The target is the Leucine-rich repeat-containing N-terminal plant-type domain-containing protein of Hibiscus trionum.

Target sequence: MANIFLNSALLVIIHFSVSTFSVKSTTILTDQLALLAFKDNIIHDSENVLTTNWSASFPVCNWFGVSCGSKHRRVAALNLTGLQLVGTLPPHLGNLSFLSLLSVRYNRFHGRLKIDKD

Starting binder sequence: SVSKKLKIIIDADEKNGLFEKSDEEALLVLKDLYGIDPDDENVVADSIERDPETGQVTFRLSFLDD

The predicted pose of the binder on its target:
Amino acid sequence: MANIFLNSALLVIIHFSVSTFSVKSTTILTDQLALLAFKDNIIHDSENVLTTNWSASFPVCNWFGVSCGSKHRRVAALNLTGLQLVGTLPPHLGNLSFLSLLSVRYNRFHGRLKIDKD
Amino acid sequence: SVSKKLKIIIDADEKNGLFEKSDEEALLVLKDLYGIDPDDENVVADSIERDPETGQVTFRLSFLDD
């Protein structure tokens, strides 16, 4: 009993913690990580809008250009119109499971196959 | 079946040529921009709206889950 139930109780606690991290469900943290990955693909942000505003220190739903759904409270729209950003649109944006609107008008985003840094 | 719908709004410009391209070619431009495999048949353009007054192109996409 002791070695089975002690190991089972300890394994349940450890598995609960590990299983929680391994569960593929998405949350607002998933949305935050996707947007931070997008931020890392921006090579020029002349007004430092995303550089200063998109920080893990602030709630994602309050980030510039980010709108969350009123019920699910997940990122539903990303509107970056007119920021003169240069960079790429990484596949991590696909992790925004509730995203229904993406506007990147008046920016200079490029395709995934561009390797020339200059 | 459709698992997700997404509206993407981008600018047409001389480099991407979206006003001059067919819908099939325009979708390939979008796939390249978004990092989607050009042969991925699970991404379907429900409509591609070109607005010459604003210069914007609106892609209404459906993502298939099979």

Every structure and every change in binding described here is a computed prediction, with no measurement to confirm it.

Problem: Q56, on the binder's third strand, hydrogen-bonds to the target's R105 and rests against it. What does Q56E do?

Solution: Predicted binding is improved, and this design becomes the baseline. E56 still rests on R105 and now forms a salt bridge with it, so charge pairing is the likely gain. The pose also shifts: binder K4 reaches target L99 and binder Y34 reaches target L102, while binder G35 loses its backbone hydrogen bond to target R112.

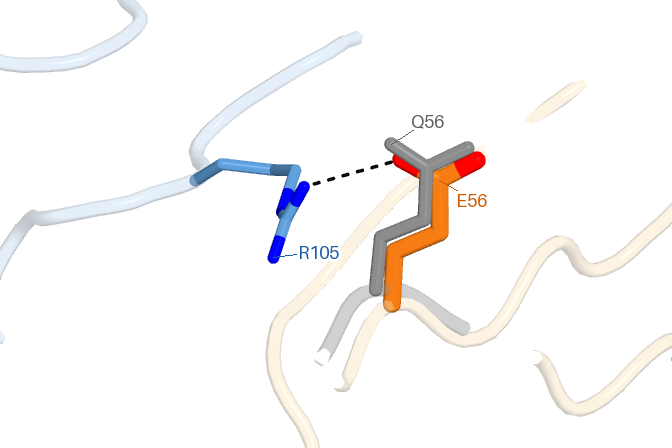
Q56E beside R105, with the old side chain gray, the new one orange and the target's residues blue. In every panel, a dashed line is a polar contact in that particular model; a bond that most other predictions lack is treated as absent in the text.

Problem: K4, on the binder's first strand, hydrogen-bonds to the backbone of target L96 and leans on L99. How does K4Q fare?

Solution: It ranks worse, so the baseline stands. Q4 bonds to the backbones of L96 and L99 and touches S97, but the packing on L99 goes, as does that of binder I10 on target V104. Those losses may outweigh the added bond.

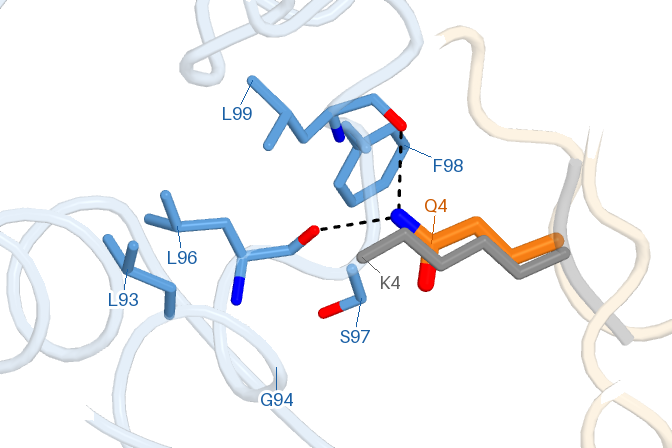
K4Q near target L96, S97 and L99.

Problem: Binder I9 pairs its backbone with target L102 and V104 and lies against L101, S103 and R105. What if I9V is combined with K4R, at the position touching target L96 and L99?

Solution: The design scores below the baseline and is dropped. V9 keeps the backbone pairing but no longer reaches L101. R4 keeps the bond to L96 and trades L99 for S97. Each swap gives up a leucine contact, so either could be responsible.

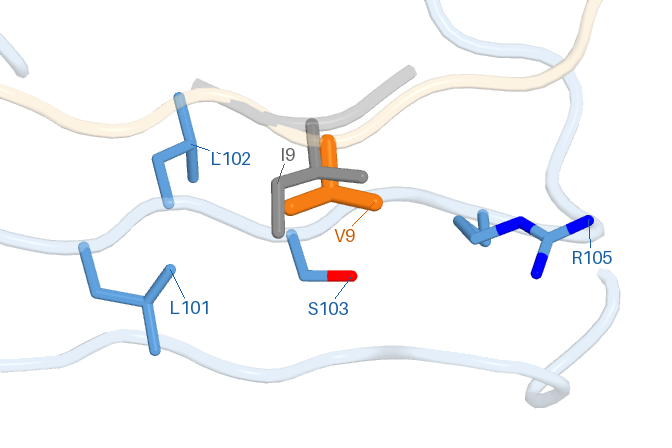
I9V with target L101, L102, S103 and R105.

Problem: T54, in a binder loop, hydrogen-bonds through its backbone to target R105. What follows from T54Y?

Solution: Predicted binding is much weaker, with no reliable placement of the binder, and T54 stays. A backbone bond could in principle survive the swap, so perhaps the large ring crowds R105 or reshapes the loop.

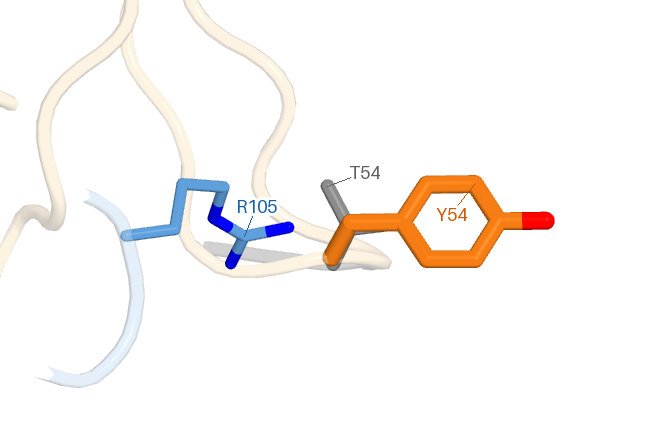
T54Y laid onto the earlier pose, beside target R105.

Problem: D11, on the binder's first strand, forms a salt bridge with target R105, packs against it and hydrogen-bonds to the backbone of Y106. What is the effect of D11Y?

Solution: By the model, this design is far less likely to bind, and it is set aside. Its pose is uncertain. Tyrosine cannot supply the salt bridge and probably fits poorly where a short acid sat.

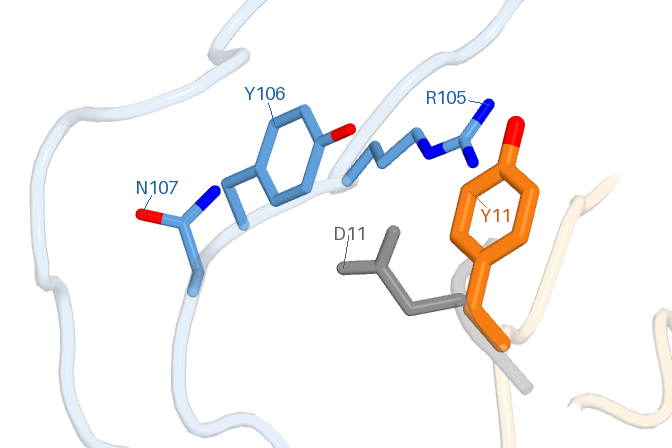
D11Y near target R105, Y106 and N107.

Problem: Y34, on the binder's first helix, lies against target L93 and L102. How does Y34F compare?

Solution: It ranks far better and becomes the baseline. F34 sits against L89 and L102. The swap removes only a hydroxyl, which suggests that this leucine patch prefers a wholly nonpolar ring to one with a polar tip that is costly to bury.

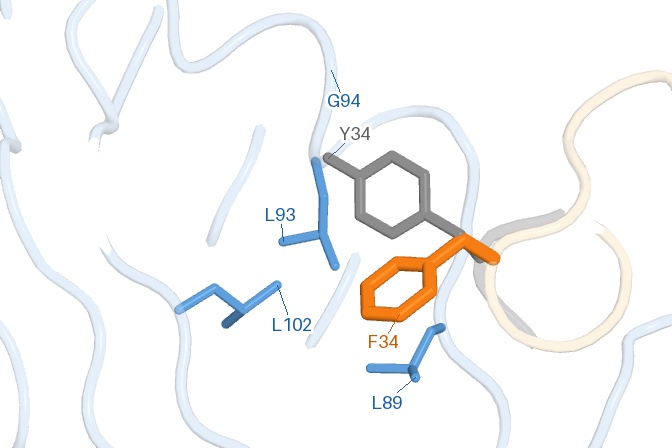
Y34F among target L89, L93 and L102.

Problem: Binder D11 and T54 both contact target R105, through a salt bridge and a backbone bond respectively. What happens with D11N and T54Q together?

Solution: Predicted binding is sharply reduced, and neither swap is kept. No dependable pose emerges. Losing the negative charge next to R105 is a plausible cause, though the pair cannot separate it from the loop change.

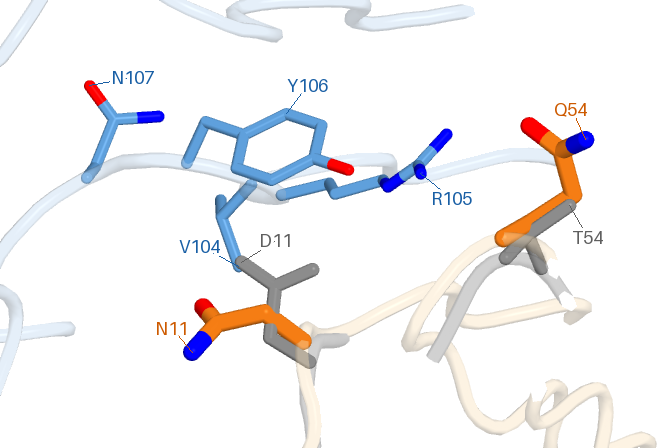
D11N and T54Q around target R105 and Y106.

Problem: L6, on the binder's first strand, touches target L99, S100 and L101, while L33, on the helix, touches L89, F109 and H110. What do L6V and L33F do together?

Solution: The design scores far below the baseline and is discarded, with no clear binding arrangement. Valine may be too short for its patch, or phenylalanine too bulky for its own.

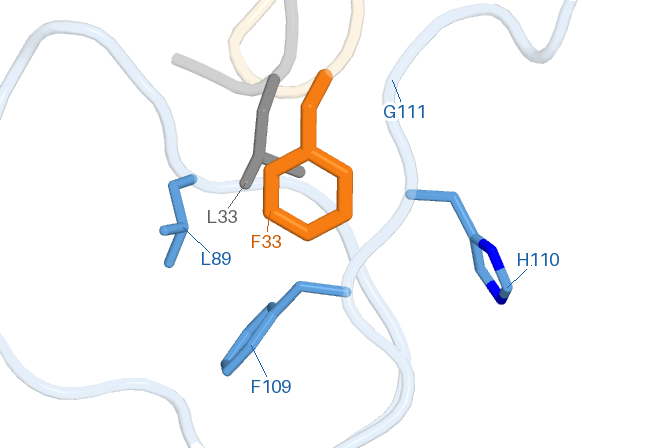
L33F near target L89, F109 and H110.

Problem: Binder K4 still contacts target L96 and L99, whereas F63, on the third strand, has no lasting contact with the target. How do K4Q and F63L fare together?

Solution: Predicted binding is stronger, and both swaps enter the baseline. Q4 again bonds to the backbones of L96 and L99 and touches S97. L63 stays off the interface, and binder F34 adds a contact with target L93. K4Q alone ranked worse when the binder still had Y34, so the difference could come from F63L, from the newer background or from the combination.

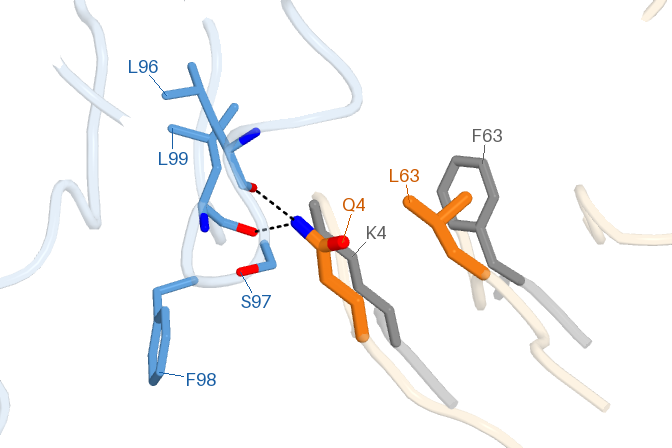
K4Q and F63L, with target L96, S97 and L99.

Problem: Binder K5 only grazes target L99 and S100, and D11 engages R105 and Y106. What comes of K5F with D11E?

Solution: This design ranks far worse and is not kept. The model cannot place it with confidence. Glutamate preserves the charge, so its extra length may spoil the fit, but the new ring at position 5 could also be at fault.

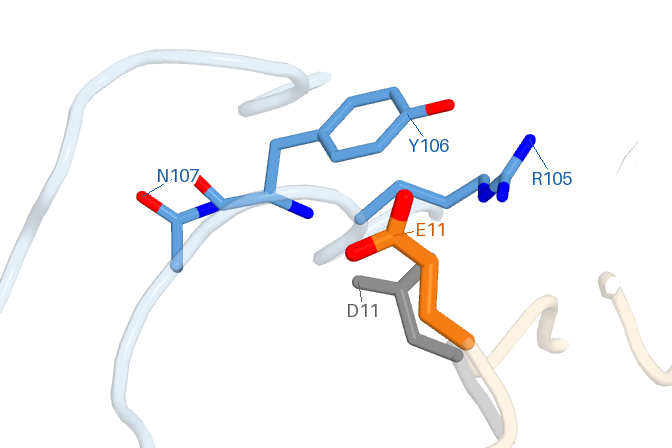
D11E laid onto the earlier pose, near target R105 and Y106.

Problem: What does D11N do alone, at the binder position that pairs with target R105 and bonds to Y106?

Solution: Predicted binding is far weaker, no pose is convincing, and D11 stays. Asparagine is nearly the same size as aspartate but neutral, which points to the charged carboxylate as important. This swap could by itself account for the earlier result with T54Q.

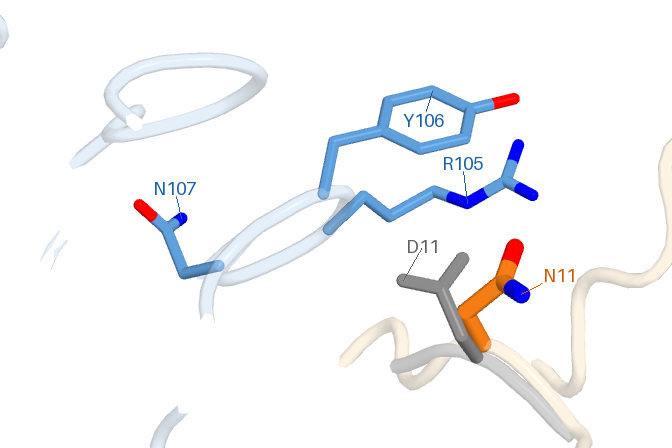
D11N laid onto the earlier pose, near target R105 and Y106.

Problem: N16 lies in a binder loop and makes no consistent contact with the target. What does N16Q bring?

Solution: It scores below the baseline, so N16 remains. Q16 makes no consistent contact either, and the interface offers no explanation.

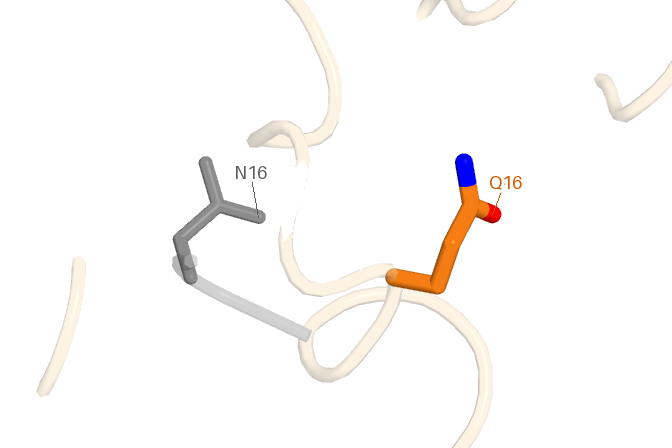
N16Q, with the old binder laid onto the new pose and no target residue near enough to draw.

Problem: Binder Q4 bonds to the backbones of target L96 and L99, and E56 forms a salt bridge with R105. How does the design respond to Q4M and E56I?

Solution: It is much less likely to bind, by the model, and the baseline holds. The pose is unresolved. Both swaps put a nonpolar side chain where a polar one had a partner, and either loss might explain the drop.

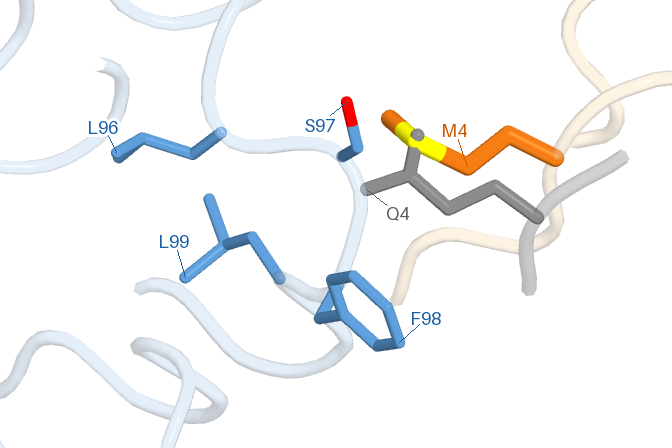
Q4M near target L96, S97 and L99.

Problem: On the binder's first strand, L6 rests on target L99, S100 and L101, and I8 rests on L102. What about L6F with I8V?

Solution: Predicted binding is greatly reduced, without a trustworthy pose, and both swaps are dropped. The side chains remain hydrophobic, so shape probably matters: the ring may crowd position 6, or valine may fall short of L102.

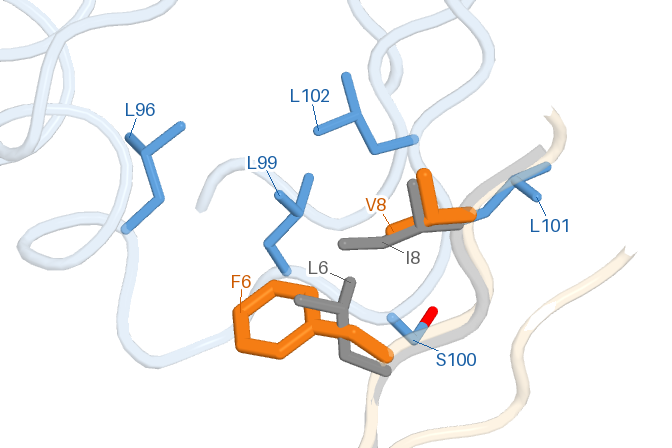
L6F and I8V laid onto the earlier pose, along target L99 to L102.

Problem: Binder K7 pairs its backbone with target S100 and L102 and touches L101, while E56 pairs with R105. Where do K7P and E56R lead?

Solution: The design ranks far worse, has no settled pose and is left behind. Proline lacks the backbone NH used in strand pairing, and arginine would put a positive charge beside R105. Either could be enough.

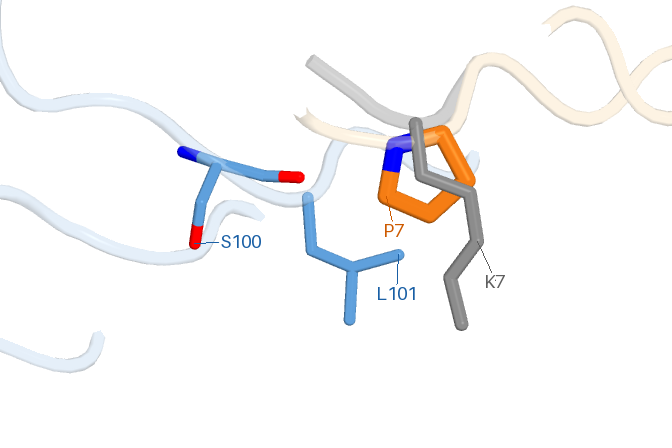
K7P laid onto the earlier pose, beside target S100 and L101.

Problem: Binder D11 contacts target R105 and Y106, and L33 nestles against L89, F109 and H110. What results from D11I and L33Y?

Solution: It scores far below the baseline, which is retained, and the binder's position is in doubt. Every other design that replaces D11 also falls steeply, so losing the aspartate may suffice and little can be concluded about Y33.

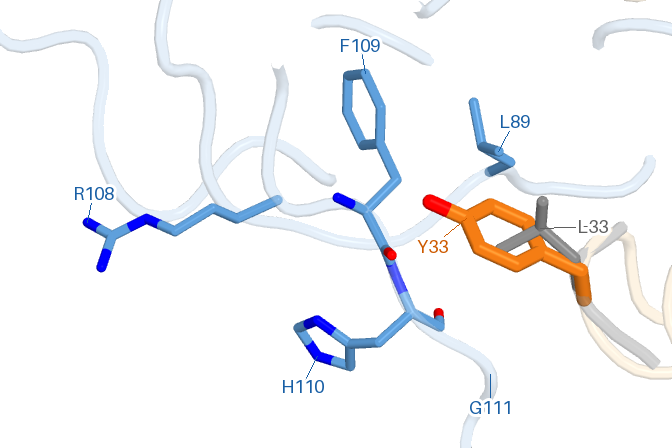
L33Y laid onto the earlier pose, near target L89, F109 and H110.

Problem: Binder I10, on the first strand, packs against target V104, and F19, in a loop, has no regular contact with the target. What do I10M and F19L do?

Solution: Predicted binding is improved, making this the new baseline. M10 only brushes V104 and R105, and L19 stays clear of the target. The contacts do not explain the gain, and neither swap can be credited alone.

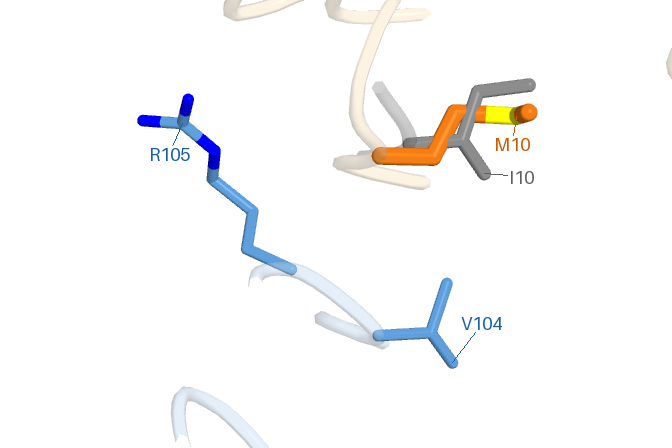
I10M beside target V104 and R105.

Problem: Binder L6 lies across target L99, S100 and L101. How does its isomer fare in L6I?

Solution: Predicted binding is essentially unchanged, and the baseline keeps L6. I6 touches L99 and S100 but not L101, so that contact seems dispensable when a similar aliphatic side chain fills the site.

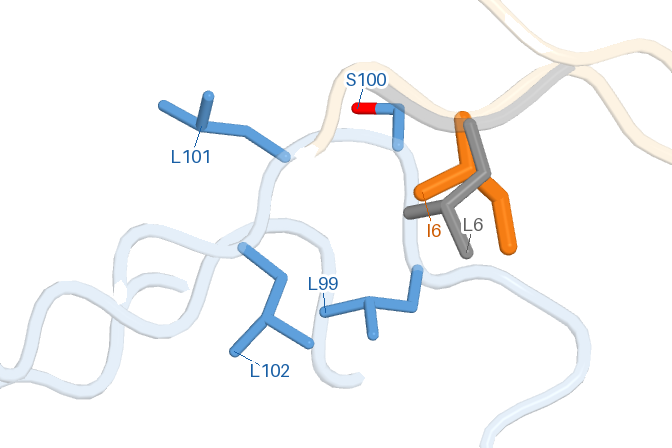
L6I along target L99, S100 and L101.

The best design overall carries K4Q, I10M, F19L, Y34F, Q56E and F63L. It ranks far better than the start, and its interface is predicted with confidence.

Final binder sequence: SVSQKLKIIMDADEKNGLLEKSDEEALLVLKDLFGIDPDDENVVADSIERDPETGEVTFRLSLLDD

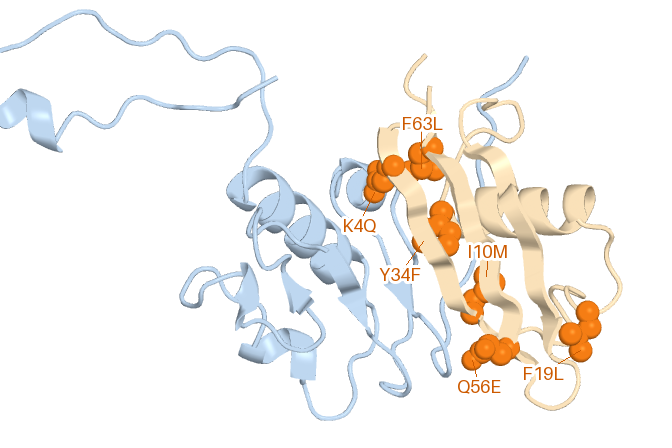
The final complex, with the target pale blue, the binder pale orange and the side chains that differ from the start as orange spheres.

The predictions favor a binder strand that pairs with target S100, L102 and V104 through the backbone of positions 7 and 9. Along it, they favor leucine or isoleucine at 6, and the best design keeps isoleucine at 8 and 9 against the target's leucines. Glutamine at 4 bonds to the target's backbone, though its benefit appears to depend on context.

Target R105 is best served by acids, aspartate at binder position 11 and glutamate at 56, with T54 contributing a backbone bond. The patch around target L89, L93 and L102 favors a nonpolar phenylalanine at 34, with L33 alongside it reaching F109 and H110.

The clearest things to avoid are replacing D11, even with asparagine, and putting tyrosine at 54 or 34. Proline at 7, a nonpolar or positive residue at 56, a size change at 6 and a ring at 33 are also suspect, although each appears only alongside another swap.